Minibinder design against an Oscillospiraceae CYTH domain protein

The target was a CYTH domain-containing protein from Oscillospiraceae, possibly represented by a single domain. Its binding site lay mainly across a face of beta strands and the neighbouring loops.

Target sequence: MNSSEPLEIERRFLILRPDTAELDRRCTRVYSMEQTYLLSPPHQTERVRRREGQDGVAFFHTVKIDRTALTRLEQEEAITPEAYEAYLSRRDPMTQTIYKTRYCLPEGPYTFEIDLYPFWPHYAVMEIELPREDAPFRFPHGIRVIRELTGDHRFSNAALSRRIPAENELL

Starting minibinder, 83 residues: SIFGIVASLVERIFREDREEMGNNPELFDELLQLIADIVNFYKFTAEQVEELKERLKPYVPDPHIPRYEAFFEKLLAEVRARQ

Computed backbone of the complex, before any changes:
Amino acid sequence: MNSSEPLEIERRFLILRPDTAELDRRCTRVYSMEQTYLLSPPHQTERVRRREGQDGVAFFHTVKIDRTALTRLEQEEAITPEAYEAYLSRRDPMTQTIYKTRYCLPEGPYTFEIDLYPFWPHYAVMEIELPREDAPFRFPHGIRVIRELTGDHRFSNAALSRRIPAENELL
Amino acid sequence: SIFGIVASLVERIFREDREEMGNNPELFDELLQLIADIVNFYKFTAEQVEELKERLKPYVPDPHIPRYEAFFEKLLAEVRARQ
């Protein structure tokens, strides 16, 4: 039977915002991202994303369904610019579009993703995809990790689209 | 399509949680309500709702089959009435 049913284990960390000159030197990819959240039924999140990088612009549509308090399933697909524009008309008016810059920082067999938000000048969020929950890894050199955010729903991008905590609430 | 995406995700939930649904009638009721909310939100057609019903049916635990059938009968009636 299909042993790949779990998609991925993601761990997320609050970090001090790294110097962008340092990130530019060390990172293999940088993306500018816009994420717009759409009107959705209960227990579902629907969003579209515009991602701009060295390879040009790509657009994505993502649906996430919460099946329990602890588990979520999602499906993401690339979409055309025309479909992206059409989806924007369905934006949830109680949300705001989230803008962020994502730096991809390789470390050993893994790549960390560091998200910089314009509304947090001193902090950032770092994520890593692991093959299993207890997979060993090392934090990248020079990154000051404050605490782990994994499973803290207040700091998902969907939650941020509804309310952005002030930096003094992040600790 | 949004129907294709949602149908696939809900089918995966039913497939992966089949044993738990059999042991937890409250979970089964919550998943039926999730379906009703999605169908009504996106205004899926009766044809789409029938397709969803057939896709999920193989994963419904035997004790819940009568409730599953009654749920979709009611849902389809509501969907057809809003046309």
């Amino acid at each position: 039977m299909n042993s790949s049913e779990p998609l991925e284990i993601e761990r997320r960390f609050l970090i001090l915002r790294p110097d962008t000159a340092e990130l530019d030197r060390r990172c293999t990819r940088v993306y500018s991202m816009e994420q717009t959240y759409l009107l959705s039924p209960p227990h579902q999140t629907e969003r579209v994303r515009r991602r701009e990088g060295q390879d040009g612009v790509a657009f994505f549509h993502t649906v996430k369904i919460d099946r329990t308090a602890l588990t979520r399933l999602e499906q993401e697909e690339a979409i055309t610019p025309e479909a992206y524009e059409a989806y924007l008309s369905r934006r949830d008016p109680m949300t705001q579009t989230i803008y962020k810059t994502r730096y991809c920082l390789p470390e050993g067999p893994y790549t960390f993703e560091i998200d910089l938000y314009p509304f947090w000048p001193h902090y950032a969020v770092m994520e890593i995809e692991l093959p299993r929950e207890d997979a060993p890894f090392r934090f990248p050199h020079g990154i000051r990790v404050i605490r782990e955010l994994t499973g803290d729903h207040r700091f998902s991008n969907a939650a941020l689209s509804r309310r952005i905590p002030a930096e003094n609430e992040l600790l | 399509s949004i129907f294709g995406i949602v149908a696939s995700l809900v089918e995966r939930i039913f497939r992966e949680d089949r044993e738990e649904m059999g042991n937890n009638p409250e979970l089964f009721d919550e998943l039926l309500q999730l379906i009703a909310d999605i169908v009504n939100f996106y205004k899926f057609t009766a044809e789409q709702v029938e397709e969803l019903k057939e896709r999920l049916k193989p994963y419904v635990p035997d004790p819940h089959i009568p409730r599953y059938e009654a749920f979709f009968e009611k849902l389809l009636a509501e969907v057809r009435a809003r046309q």

Nothing was measured experimentally: all structures and binding effects were computational predictions. Each mutant was made from and compared with the baseline, the best design up to that point. Residues belong to the binder unless identified as the target's.

1. R18→N + A70→S left predicted binding essentially unchanged, and neither mutation was kept. Position 18 in helix 1 and position 70 in helix 4 had no consistent contact with the target before or after, which probably explains the indifference.

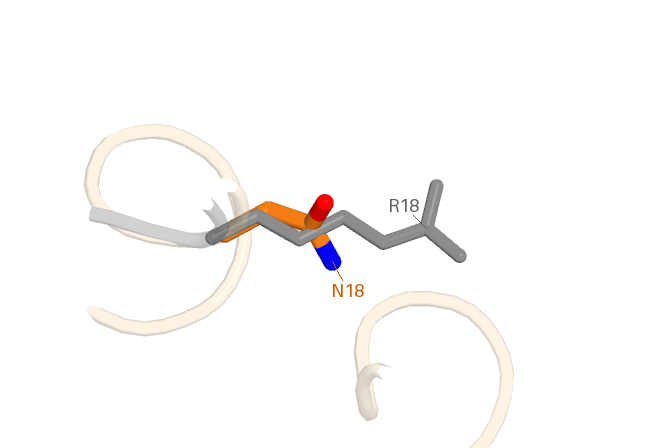
R18→N, with the old side chain gray and the new one orange; target residues, blue in other close-ups, are too distant to appear. These views use one predicted model apiece and draw its polar contacts as dashes; the discussion ignores those that don't recur across predictions.

2. I5→Y + R12→K greatly reduced predicted binding. In helix 1, I5 had rested against target V63 and Q75, and R12 against target L73. The mutant could not be placed reliably on the target. Tyrosine may have been too bulky for the isoleucine's space, but its effect was not separated from that of lysine.

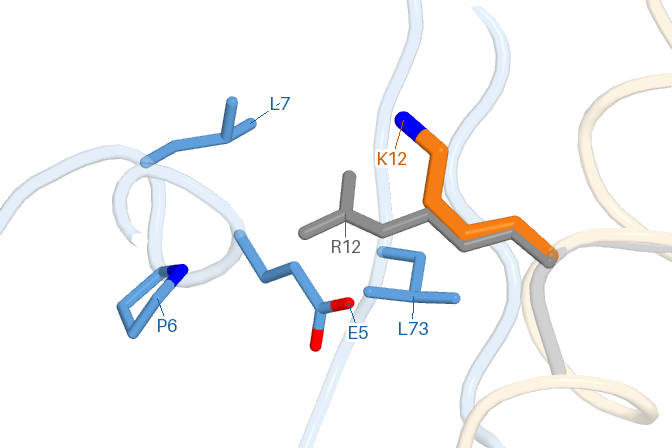
R12→K, overlaid on the earlier design's pose, with target E5, P6, L7 and L73.

3. L9→V + I13→D gave a far poorer predicted binder, with no dependable binding geometry. L9 had lain across target V63, I65, L73, E74 and Q75, while I13, a helical turn away, met target I65, R67 and L73. Shortening one side chain and charging the other plausibly spoiled the cover over this largely hydrophobic patch.

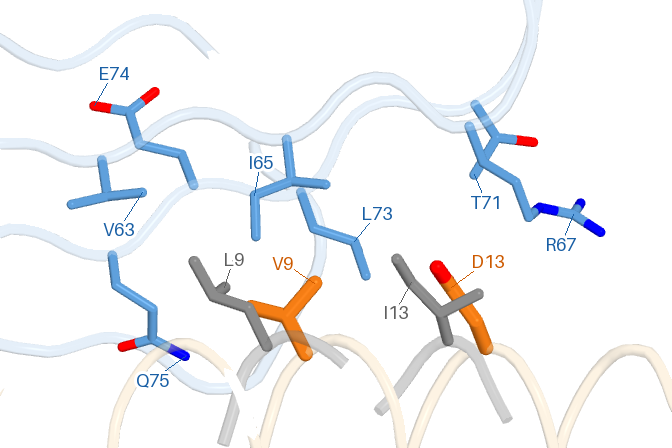
L9→V + I13→D, with target residues including V63, I65, R67 and L73.

4. L9→H + F41→Y was predicted to weaken binding sharply. Histidine brought polarity to the leucine's position over the strands, while tyrosine added a hydroxyl to the helix 2 ring that had leaned on target loop residues L39, S40 and P41. Either could have been costly, and the new contacts were uncertain.

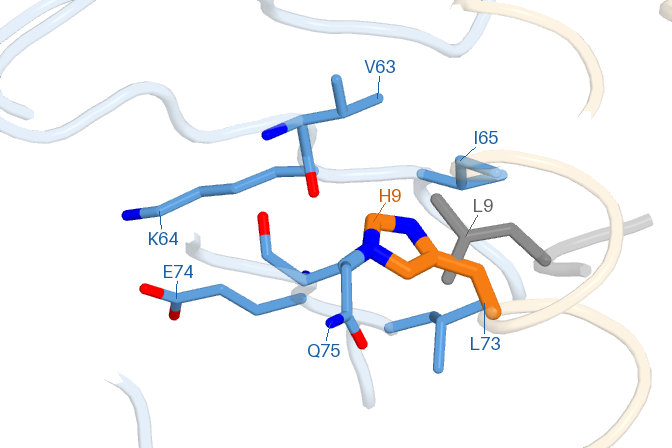
L9→H, with target residues including V63, I65, L73 and Q75.

5. I2→V + F41→Y underperformed the baseline in silico. I2 had only grazed target E46 and V63, whereas F41 sat firmly against the target loop. That made tyrosine the likelier cause, although the paired mutations and an unresolved binding mode left this open.

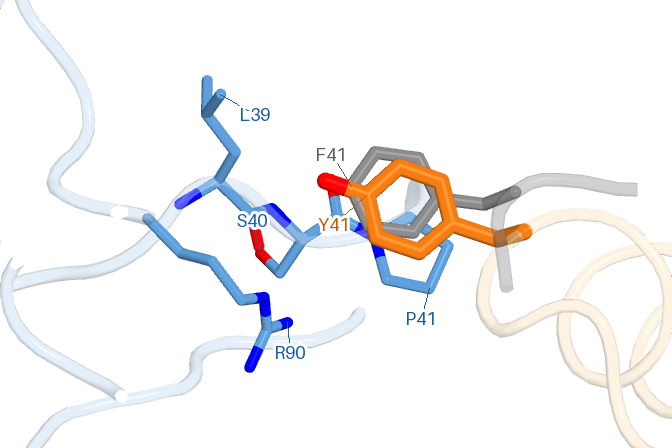
F41→Y, with target L39, S40, P41 and R90.

6. With I5→Q + Y42→R, predicted binding was much weaker. Glutamine put a polar group where I5 had met target V63. Arginine replaced a helix 2 tyrosine that had rested on target P41 and hydrogen-bonded to target Q44 and E46. Both losses may have mattered, but no reliable complex emerged to show how.

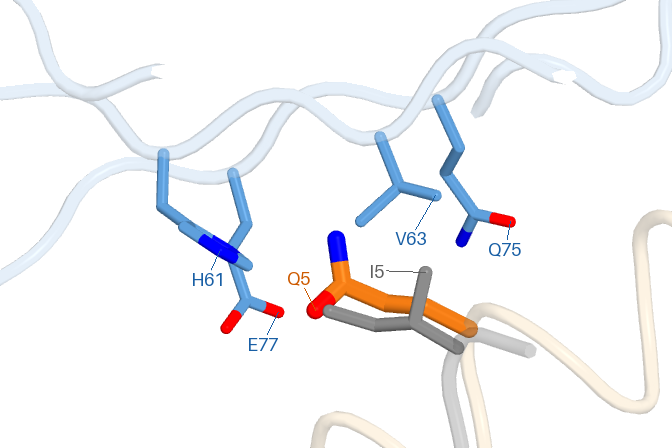
I5→Q, with target H61, V63, Q75 and E77.

7. I2→V + L9→I + I13→L + Y42→R reduced predicted binding, and the starting design remained the baseline. The helix 1 mutations kept hydrophobic character but altered the shapes facing target V63, I65 and L73, while arginine again replaced the hydrogen-bonding tyrosine. The mutant's placement was uncertain, and no single mutation could be blamed.

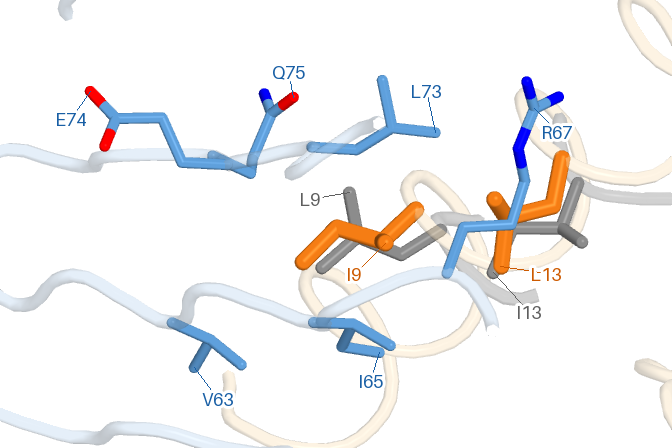
L9→I + I13→L, with target residues including V63, I65, R67 and L73.

8. S8→N + E16→Y improved predicted binding, and both helix 1 mutations were carried forward. Position 8 brushed target Q75 with either side chain. E16 had scarcely reached target E5 and L73, whereas Y16 settled against target L7 and T71, and I5 gained contact with target E77. The aromatic ring probably extended the buried surface, though asparagine may have contributed.

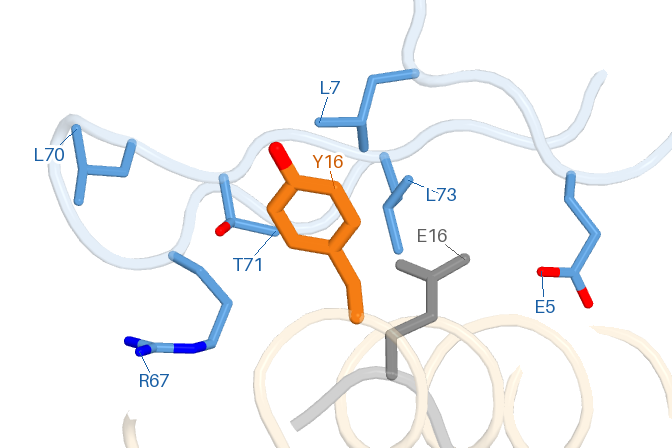
E16→Y, with target residues including E5, L7, T71 and L73.

9. After I13→H + L31→R + L34→I + F41→N, predicted binding was about the same, so the baseline stood. H13 gave up target I65, kept target R67 and L73, and hydrogen-bonded to the backbone of target D66. In helix 2, position 31 loosened from target R67, position 34 shifted from target I65 to H43, and N41 held target S40 and P41 without L39. R12 gained a hydrogen bond to the backbone of target E5. New polar contacts may have offset lost packing.

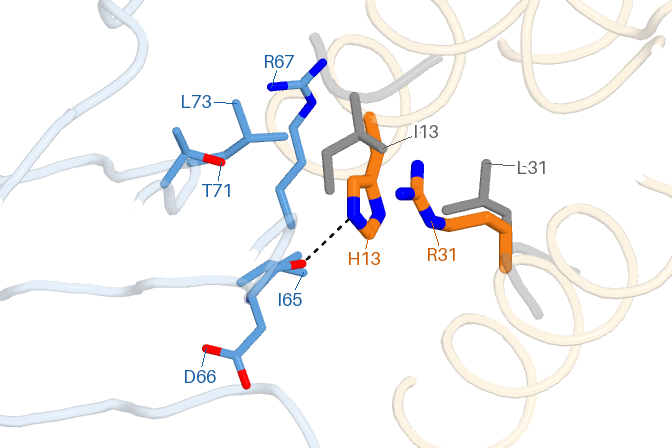
I13→H + L31→R, with target I65, D66, R67, T71 and L73.

10. V6→I + R12→Q + Y16→E + I38→F made predicted binding far weaker. E16 lost the tyrosine's contacts with target L7 and T71, and Q12 lacked the arginine's hydrogen bond to the backbone of target E74. Position 6 stayed marginal. F38 pressed more closely on target P41, Q44 and I65, but L34 lost target I65 and D37 lost target P42, suggesting that the ring displaced its neighbours.

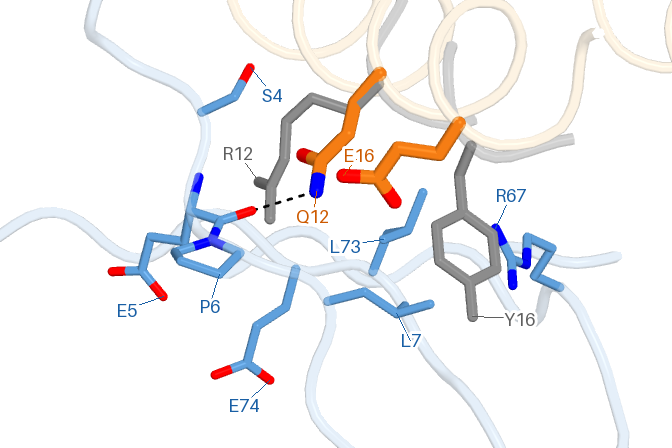
R12→Q + Y16→E, with target residues including E5, L7, L73 and E74.

11. V6→T + V10→L + I13→L + L31→Y outperformed the baseline in silico and replaced it. The longer L10 in helix 1 lay against target I65, which valine had hardly reached, while L13 and L34 no longer did. L13 retained target R67 and L73; T6 and Y31 only skimmed the target. R12 gained a hydrogen bond to the backbone of target P6, and I38 met target Q44. Repacking around target I65 was a plausible source of the gain.

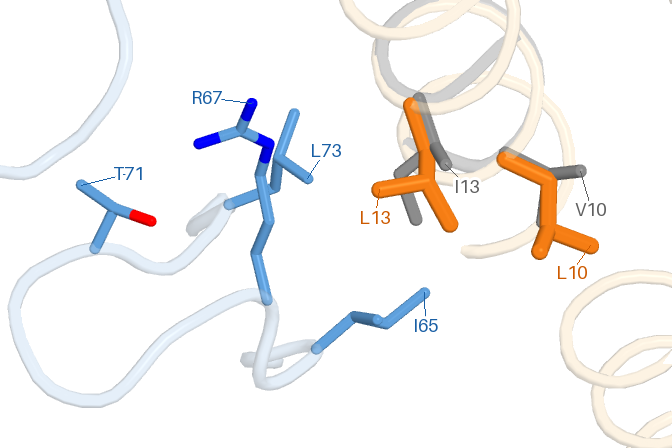
I13→L + V10→L, with target I65, R67, T71 and L73.

12. T6→V + N8→S + L13→I + Y16→E, all returns to starting residues, produced a poorer predicted binder. Positions 6 and 8 remained peripheral, and I13 traded target R67 for I65. E16 formed a salt bridge with target R67 but left target L7, while R12 lost its hydrogen bond to target E74. The charge pair apparently did not compensate for the combined losses.

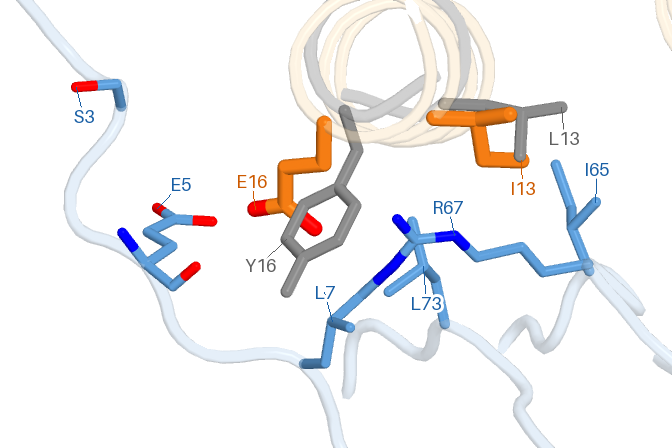
Y16→E + L13→I, with target residues including L7, I65, R67 and L73.

13. R12→Q + I35→V was predicted to strengthen binding and became the baseline. Q12 nestled against target P6 and L73, giving up a salt bridge to target E5 and hydrogen bonds to the backbone of target P6 and E74. Y16 shifted from target R67 to L73, and position 35 in helix 2 made no lasting target contact in either form. The contacts did not readily explain the improvement.

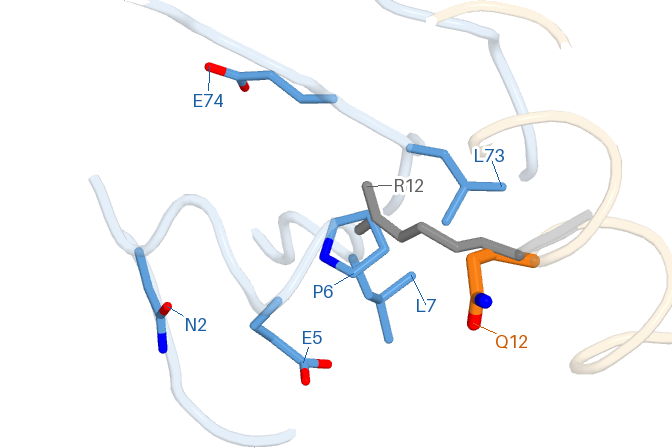
R12→Q, with target residues including E5, P6, L73 and E74.

14. L9→I + L13→Y + D37→F + Y42→M underperformed severely in silico and yielded no trustworthy binding orientation. The mutations reshaped the leucines over target L73, enlarged the residue beside target P42, and removed the hydroxyl suited to target Q44 and E46. With both interface helices altered, the cause could not be narrowed down.

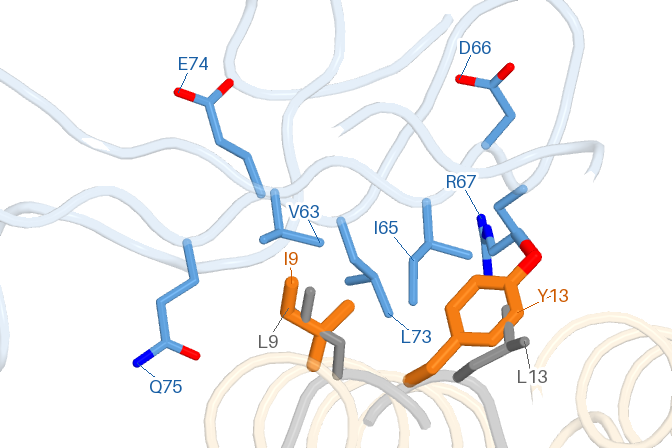
L9→I + L13→Y, with target residues including V63, I65, R67 and L73.

15. For I38→F + K74→E, predicted binding was weaker. F38 again turned glancing contacts with target P41, Q44 and I65 into close ones, but D37 lost target P42 and Y42 lost its hydrogen bond to target E46. Position 74 in helix 4 stayed off the interface. Crowding along helix 2 therefore seemed likely, although the charge reversal could also have mattered.

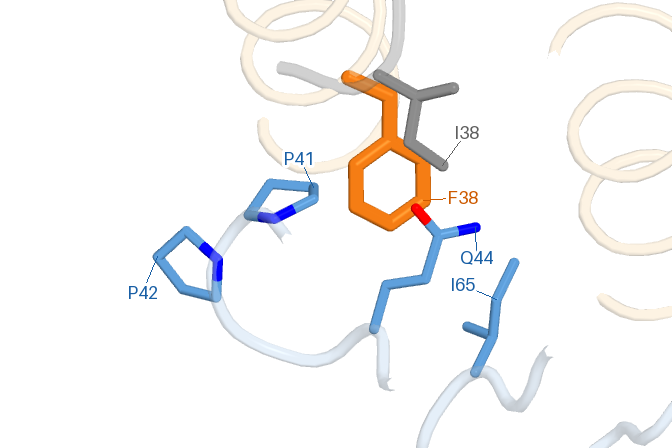
I38→F, with target P41, P42, Q44 and I65.

16. L10→V + D17→H reduced predicted binding by a wide margin. Valine fell almost out of reach of target I65, though L34 regained it. In helix 1, H17 replaced the aspartate's salt bridge to target R67 with a hydrogen bond and packing, and L13 lost that arginine. Both poorer hydrophobic cover and the missing negative charge may have contributed.

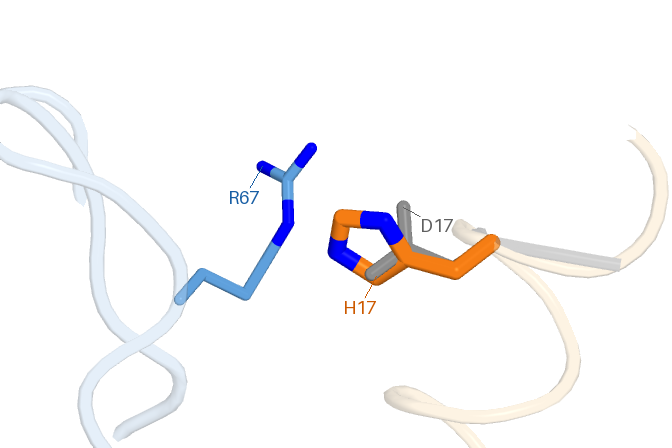
D17→H, with target R67.

17. L13→F + Y42→L was a much poorer predicted binder. F13 spread across target I65, D66, R67 and L73, and T6 gained a hydrogen bond to target Q44. L42 still touched target P41 but could not reproduce the tyrosine's hydrogen bonds. L9 also lost target Q75, and D37 lost target P42. These losses apparently outweighed the added contact.

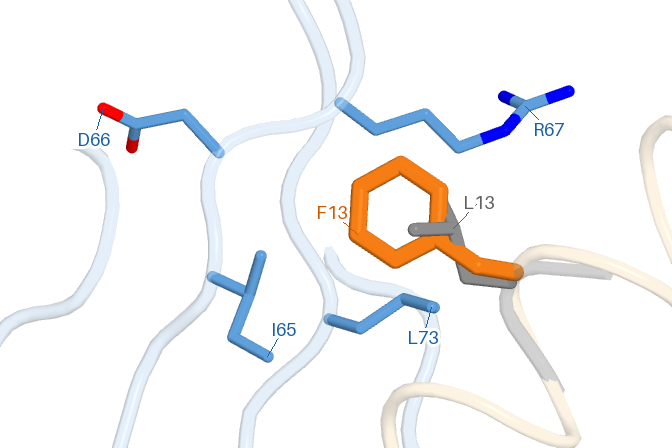
L13→F, with target I65, D66, R67 and L73.

18. Y31→K + F41→W was predicted to weaken binding and was not kept. K31 lost the tyrosine's faint contact with target R67. W41 covered target L39, S40 and P41 as phenylalanine had, while D37 lost target P42. The larger ring found no new partner and may have nudged helix 2 away from the loop.

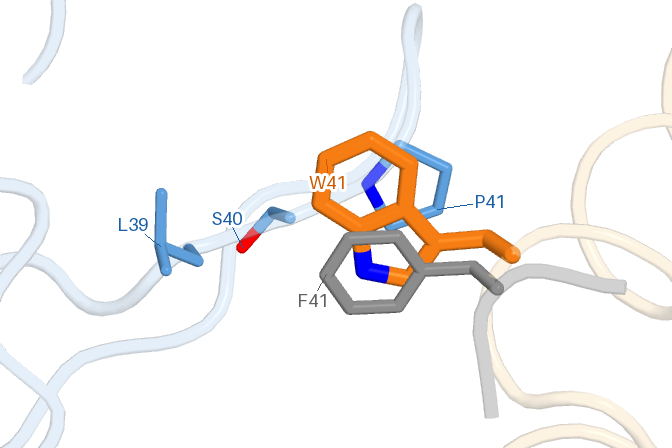
F41→W, with target L39, S40 and P41.

The best design overall was mutant 13, a far better predicted binder than the start, with a confidently modelled interface. It carried V6→T + S8→N + V10→L + R12→Q + I13→L + E16→Y + L31→Y + I35→V.

Final sequence: SIFGITANLLEQLFRYDREEMGNNPELFDEYLQLVADIVNFYKFTAEQVEELKERLKPYVPDPHIPRYEAFFEKLLAEVRARQ

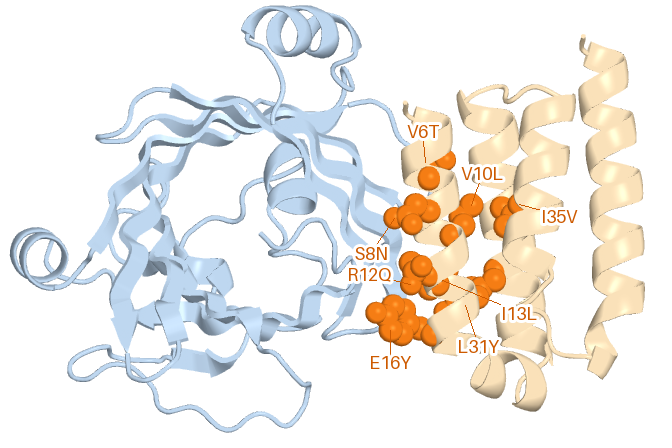
The final complex, with the target pale blue, the binder pale orange and side chains that differ from the start as orange spheres.

Because every mutant combined mutations, the preferences at individual positions remained inferences. The predictions favored an aliphatic face on helix 1, with I5, L9, L10 and L13 covering target V63, I65 and L73. Around it they favored an acidic D17 paired with target R67, a neutral Q12 against target P6, and an aromatic Y16 on target L7. In the final model, Y16 also hydrogen-bonded to target E5, and N8 to target Q75. On helix 2 they favored D37 and F41 against the target loop, and Y42 with its ring on target P41 and hydrogen bonds to target Q44 and E46.

Histidine at 13 and asparagine at 41 were tolerated within one combination. The predictions disfavored every mutant that replaced I5, L9, D17 or Y42, returned Y16 to glutamate, enlarged I38 or F41, or put aspartate, phenylalanine or tyrosine at 13.